This site asks an antibody to grip a mostly polar, largely helical surface. Acidic and basic side chains are mixed with glutamines and a few hydrophobic residues, so a binder has to compensate for the water it displaces without crowding like charges together. The target is a thiamine-binding protein domain-containing protein from Desulfovibrionales.

Target sequence: MNVLAELSIFPMDKGDSLAPYVARAVTIIQQSGLAYTFGPMSTVIEGRWDQVMDVVGRCQADLAADCDRILVYLRLDCRRGREDAIGSKVRSVEAELAGT

Starting antibody Fv: VH: QVQLQQSGPRLVRPSQTLSLTCAISGDSITSDWASWSWIRQSPSRGLEWLGRTLYRSRWKNEYAVSVKSRITVNPDTSRNQFTLQLNSVTPEDTALYYCARFGIGRDDRGFDYWGQGTLVTVSS VL: QSALTQPASVSGSPGQSITISCTGTSSDIGLSNQVTWYQQHPDKAPKVLLYYVNKRASGVSSRFSGSKSGNTASLTISGLQAEDQADYHCSSLKSGGKYVFGGGTKLTVL

All structures and effects here are computed rather than measured, with each effect reflecting how a structure prediction model rates the interface. Numbering is sequential along each chain. Binder residues are marked HC (heavy chain) or LC (light chain), and unmarked residues belong to the target.

## Trial 1: HC W33Y + HC K60E + LC N33E

In the starting design, HC W33 rests against D50 and D54, HC K60 hydrogen-bonds to the G33 backbone, and LC N33 to D62. The predicted effect is neutral, and the starting design remains the current lead. The pose shifts: HC Y33 meets P20, while HC E60 forms a salt bridge with K14 and LC E33 with R58. The tie therefore says little about what the original pose tolerates.

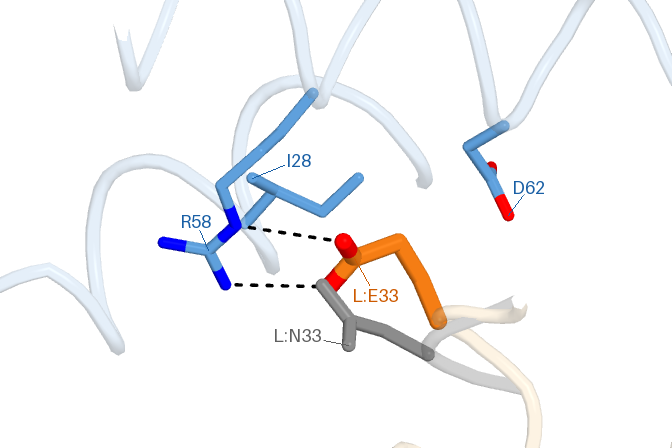
LC N33E near target I28, R58 and D62, with the old binder laid onto the new pose (old side chain gray, new orange, target blue). In every panel, a dashed line is a polar contact in that particular model; some don't hold up in repeat predictions, and the text doesn't count them.

## Trial 2: HC S35D + HC R106F + LC S32F

Neither serine has a steady target contact, and HC R106 bonds to D54 through its backbone. The predicted effect is positive, and all three changes are carried forward. HC F106 keeps the backbone bond and adds packing against G57, LC F32 lies against R24 and T27, and HC D35 makes no steady contact. The added packing plausibly helps, as might removing a positive charge near R58, but no change is isolated.

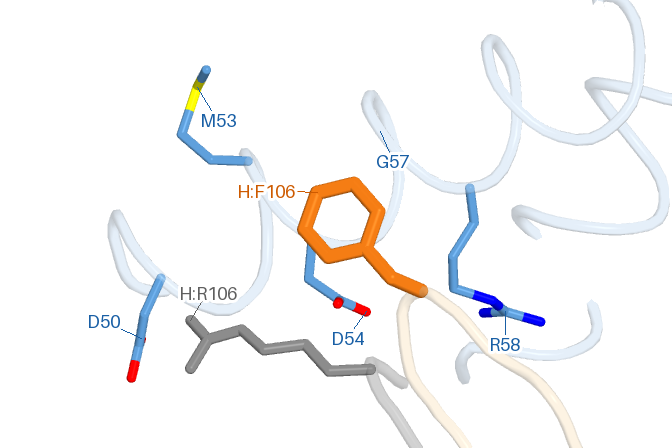
HC R106F near target D54, G57 and R58.

## Trial 3: HC D32A + LC F32P + LC L93H

HC D32 forms a salt bridge with R48 and a hydrogen bond with Q51. LC F32 covers R24 and T27, and LC L93 contacts T27 and Q31. The predicted effect is strongly negative, and the model cannot place the antibody reliably. Losing the salt bridge and the phenyl ring together is a likely cause, and proline may also distort the loop.

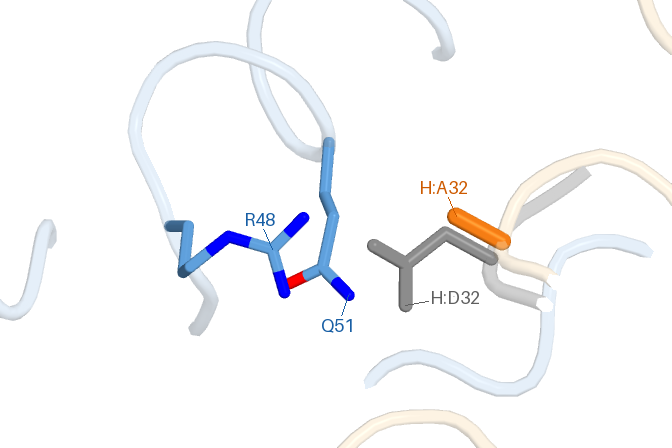
HC D32A beside target R48 and Q51, overlaid on the earlier pose.

## Trial 4: HC K60T + HC G105M + LC G97T

HC K60 bonds to the G33 backbone, the HC G105 backbone bonds to R58, and LC G97 grazes T27, Q30 and Q31. A large negative effect is predicted, with no dependable pose. Threonine may be too short to reach G33, and either glycine may allow a loop shape that larger residues resist.

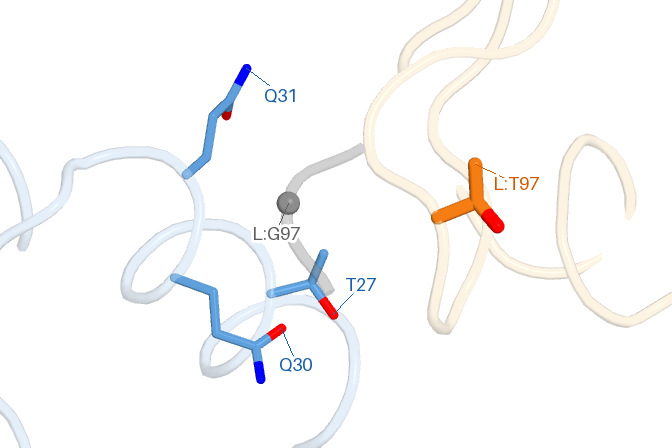
LC G97T near target T27, Q30 and Q31, overlaid on the earlier pose.

## Trial 5: HC L54H + HC K60Q + LC G96Q

HC L54 brushes Q31 through G33, HC K60 bonds to G33, and the LC G96 backbone bonds to Q30. The predicted effect is strongly negative. Placement becomes uncertain, leaving no new contacts to interpret, though loss of the lysine is a suspect shared with trial 4.

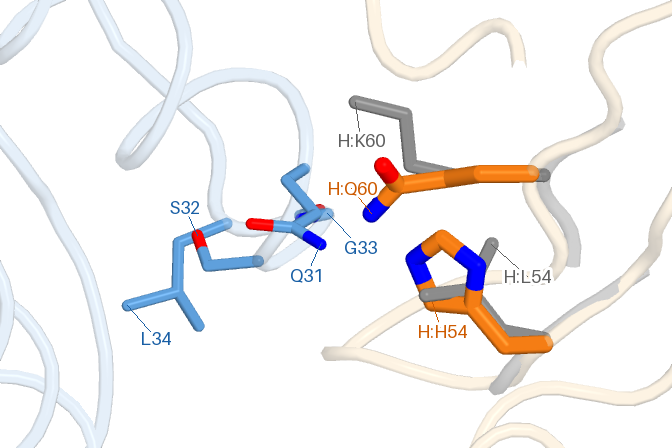
HC K60Q and HC L54H near target Q31 through L34, overlaid on the earlier pose.

## Trial 6: HC R52S + HC D108Y + LC L31D

HC R52 bonds to the backbones of Q30 and Q31, HC D108 pairs with R58, and LC L31 sits against P20 and R24. Together the changes have a large negative predicted effect, and no reliable complex emerges. They remove a long hydrogen-bond donor, a salt-bridge partner and a hydrophobic contact, any of which could matter.

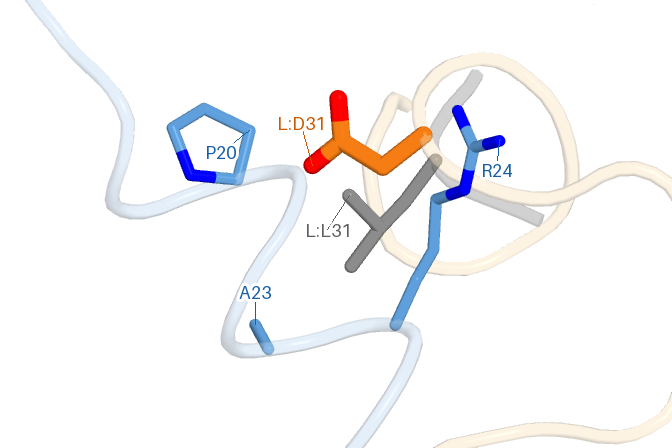
LC L31D near target P20, A23 and R24, overlaid on the earlier pose.

## Trial 7: HC W33S + LC Q34N + LC L93Y

HC W33 lies against D50 and D54, LC Q34 bonds to Q31, and LC L93 contacts T27 and Q31. The predicted effect is strongly negative, and the pose is unresolved. Serine offers little of tryptophan's surface, while a shorter amide and a bulkier ring may fit poorly around Q31.

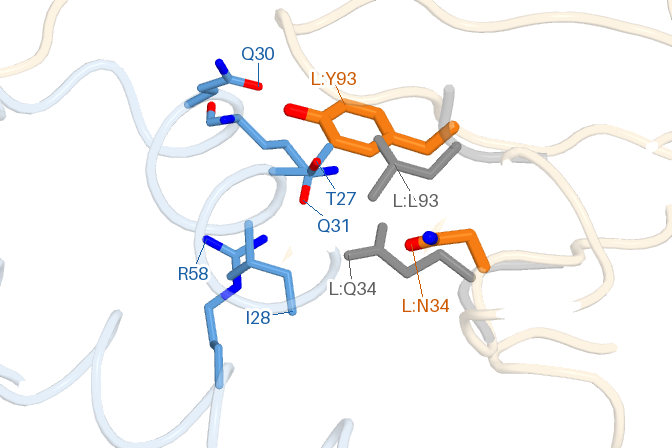
LC L93Y and LC Q34N near target T27, I28 and Q31, overlaid on the earlier pose.

## Trial 8: LC L31H + LC F32Y + LC G97S

LC L31 and LC F32 together cover P20, R24 and T27, while LC G97 only skims the same helix. The predicted effect is negative by a wide margin. Yet both new rings keep the packing, LC Y32 adds a hydrogen bond to T27, and LC S97 bonds to Q30 and the Q31 backbone. HC R52 loses some contact with those glutamines, but the contacts do not explain so large a drop.

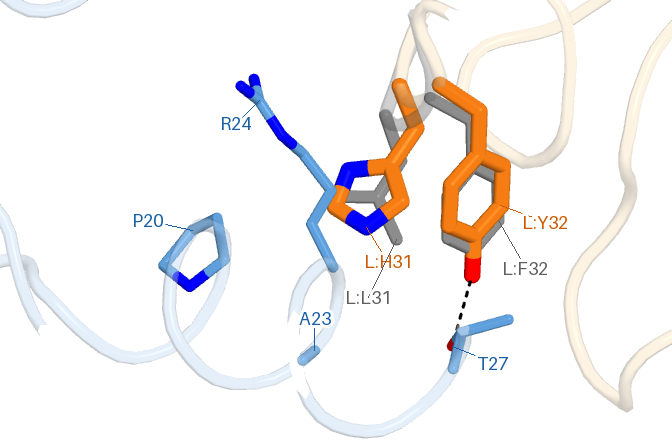
LC L31H and LC F32Y near target P20, R24 and T27.

## Trial 9: LC L31Y + LC F32W + LC L93I

The three outgoing residues line the helix at P20, R24, T27 and Q31. The predicted effect is about neutral, so the current lead stays. LC Y31 preserves its position's contacts, LC W32 loses steady contact, and LC I93 additionally reaches I28. Nearby, LC Q34 trades its Q31 bond for packing against I28. Gains and losses may cancel.

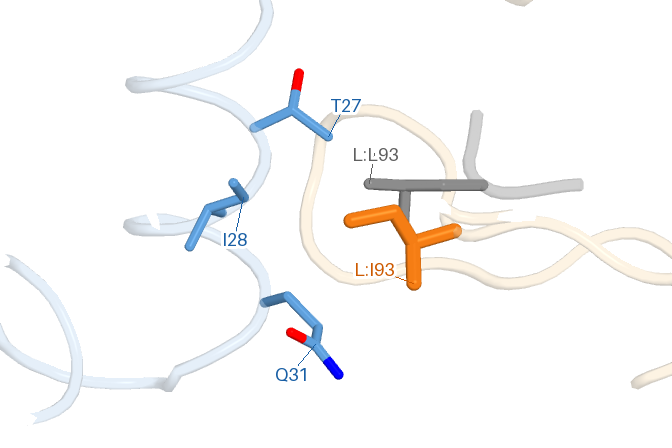
LC L93I beside target T27, I28 and Q31.

## Trial 10: HC L54F + HC F102R + LC G96S

HC L54 and HC F102 make only glancing contact around Q31, and the LC G96 backbone bonds to Q30. The predicted effect is positive, making this the current lead. HC F54 now rests on G33, while HC R102 and LC S96 scarcely meet the target. HC D32 and HC W33 gain contacts with Q51, and HC I104 with S32, although HC R52 loses the same contacts as in trial 8. Glycine leaves backbone accessible to a flat ring, which may be part of the benefit.

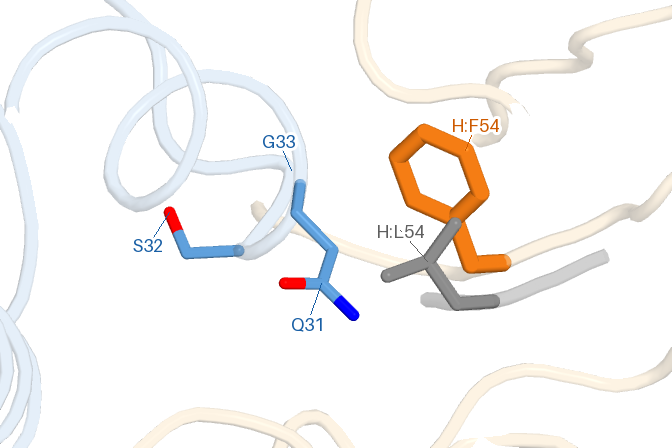
HC L54F beside target Q31, S32 and G33.

## Trial 11: HC D32T + HC D35L + HC R52S

HC D32 engages R48 and Q51, HC D35 grazes Q31, and HC R52 bonds to the Q31 backbone. A strongly negative effect is predicted, without a trustworthy pose. Threonine cannot form the salt bridge and serine lacks arginine's reach, possible causes that echo trials 3 and 6.

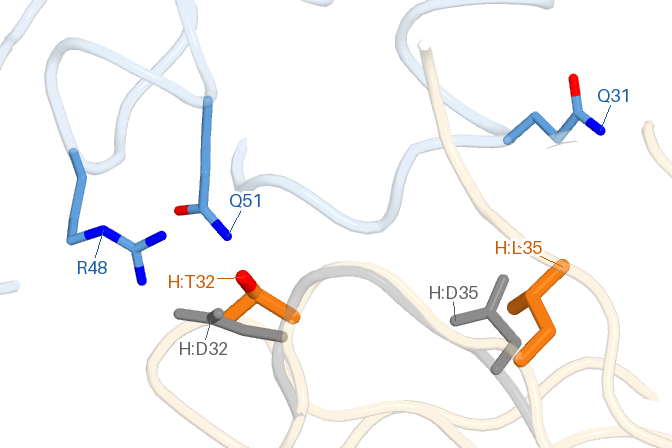
HC D32T and HC D35L with target Q31, R48 and Q51, overlaid on the earlier pose.

## Trial 12: HC F54I + LC F32G + LC S96G

HC F54 covers G33, LC F32 covers R24 and T27, and LC S96 lightly touches Q30. The predicted effect is large and negative, and the docking is uncertain. Earlier leads had LC G96, so suspicion falls on losing both rings, perhaps compounded by a more flexible loop at LC G32.

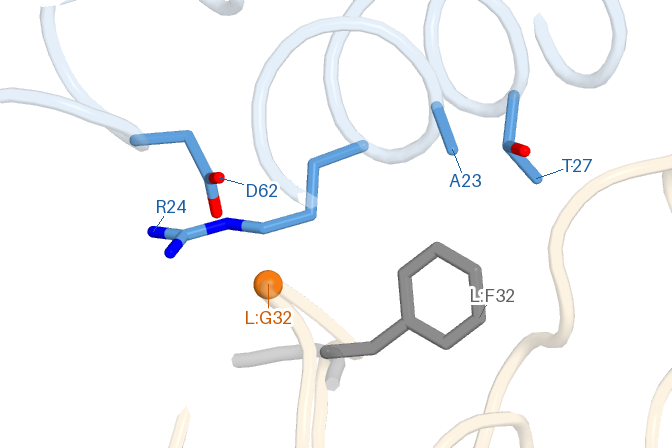
LC F32G near target R24 and T27, overlaid on the earlier pose.

## Trial 13: HC K60V + HC F106H + LC L31Y

HC K60 bonds to G33, HC F106 spreads across G57, R58 and A61, and LC L31 contacts P20 and R24. The predicted effect is strongly negative. HC V60 loses the hydrogen bond, HC H106 exchanges its packing for another bond to D54, and HC D32 loses its bonds to Q51. LC Y31 stays against R24 and appeared in neutral trial 9, so the HC changes seem likelier causes.

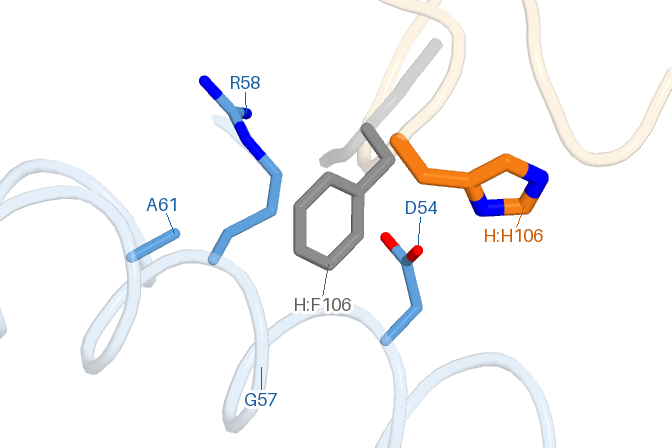
HC F106H near target D54, G57, R58 and A61.

## Trial 14: HC W33R + LC S96R

HC W33 lies across D50, Q51 and D54, while LC S96 is at the fringe of Q30. The model predicts a large negative effect and finds no convincing pose. Arginine looks complementary to two aspartates, but this patch may prefer a broad ring. The second arginine could also be responsible.

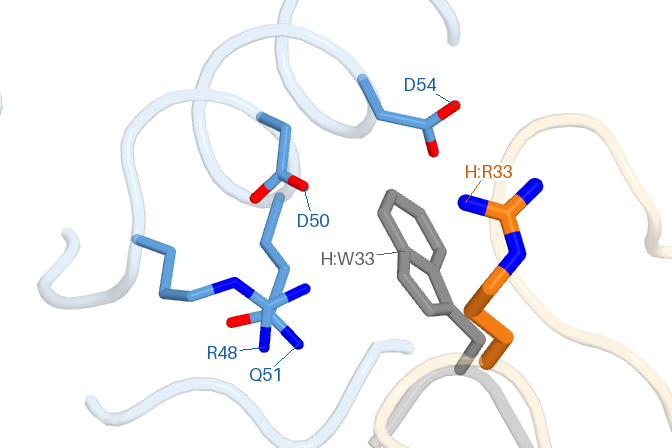
HC W33R near target R48, D50, Q51 and D54, overlaid on the earlier pose.

## Trial 15: LC L31F + LC N33S + LC K94G

LC L31 contacts P20 and R24, LC N33 bonds to both the backbone and side chain of D62, and LC K94 brushes T27. The predicted effect is strongly negative, leaving the placement in doubt. Serine probably cannot reproduce both D62 bonds, and glycine may loosen CDR-L3.

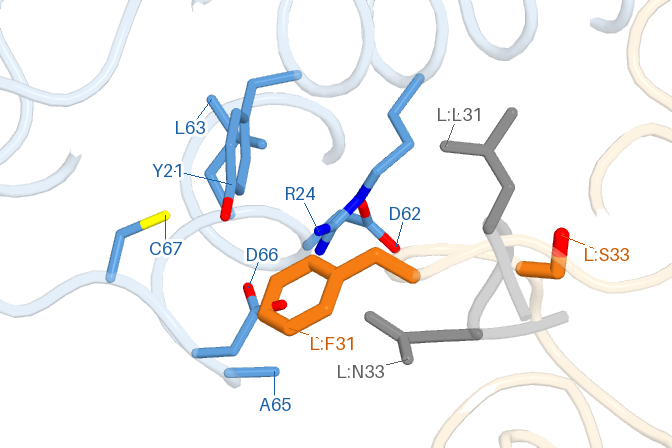
LC N33S and LC L31F near target R24 and D62, overlaid on the earlier pose.

## Trial 16: LC L93I + LC Y99H

LC L93 sits against T27 and Q31, and LC Y99 both contacts and hydrogen-bonds to Q31. The predicted effect is positive, and both changes enter the current lead. LC I93 keeps the same partners, while LC H99 hardly reaches Q31. The contacts do not explain the gain, though a subtle improvement in fit is possible.

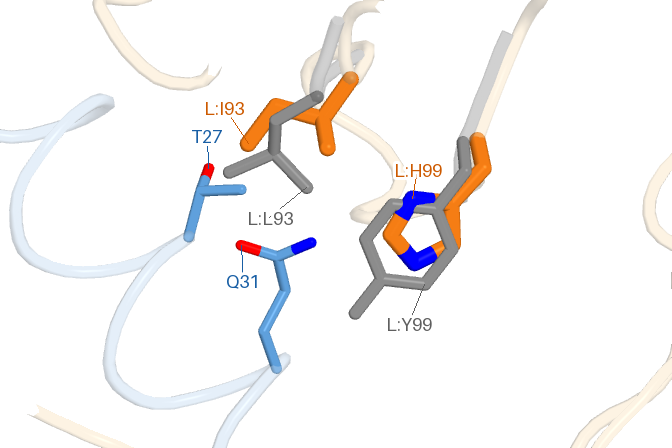
LC L93I and LC Y99H beside target T27 and Q31.

## Trial 17: HC F54L + LC Q34E + LC I93L

HC F54 rests on G33, LC Q34 bonds to Q31, and LC I93 contacts T27 and Q31. The predicted effect is negative, and the current lead stands. HC L54 loses close packing, LC E34 swaps the Q31 bond for a salt bridge with R58, and LC L93 keeps the same partners. HC D32 also loses its backbone bond to Q51. The new charge pair apparently does not make up for these losses.

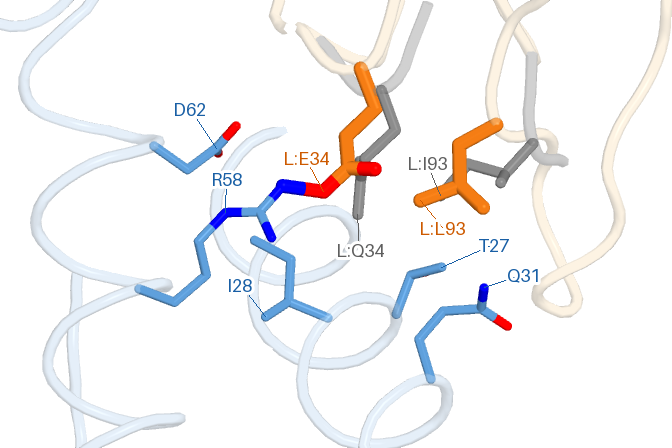
LC I93L and LC Q34E near target T27, Q31 and R58.

## What the predictions favor

The best design comes from trial 16, with a confidently modelled interface and a large positive predicted effect relative to the start. It carries HC S35D + HC L54F + HC F102R + HC R106F + LC S32F + LC L93I + LC G96S + LC Y99H.

Final sequence: VH: QVQLQQSGPRLVRPSQTLSLTCAISGDSITSDWADWSWIRQSPSRGLEWLGRTFYRSRWKNEYAVSVKSRITVNPDTSRNQFTLQLNSVTPEDTALYYCARRGIGFDDRGFDYWGQGTLVTVSS VL: QSALTQPASVSGSPGQSITISCTGTSSDIGLFNQVTWYQQHPDKAPKVLLYYVNKRASGVSSRFSGSKSGNTASLTISGLQAEDQADYHCSSIKSSGKHVFGGGTKLTVL

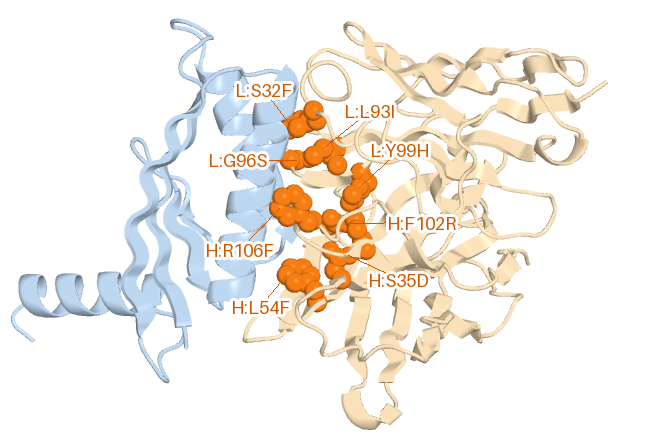
The whole final complex, with the target pale blue, the binder pale orange and side chains that differ from the start as orange spheres.

Every trial combines changes, so preferences at single positions are inferences. The predictions favor nonpolar surfaces laid against this polar site: HC F106 over G57, R58 and A61, HC F54 on G33, LC F32 against R24 and T27, and HC W33 across D50, Q51 and D54. Aliphatic LC L31 and LC I93 extend the packing along the helix from P20 to Q31.

They also favor keeping the polar anchors. These are an acid at HC D32 for R48 and Q51, long donors at HC R52, HC K60 and the untested HC R56 for the backbone from Q31 to G33, and amides at LC N33 and LC Q34 for D62 and Q31.

The predictions generally disfavor combinations that shorten these anchors, replace the packing rings with small or more polar residues, or substitute HC G105 or LC G97. An extra hydrogen bond or salt bridge is not enough reason to accept a change, since several variants gain one and still have a negative predicted effect.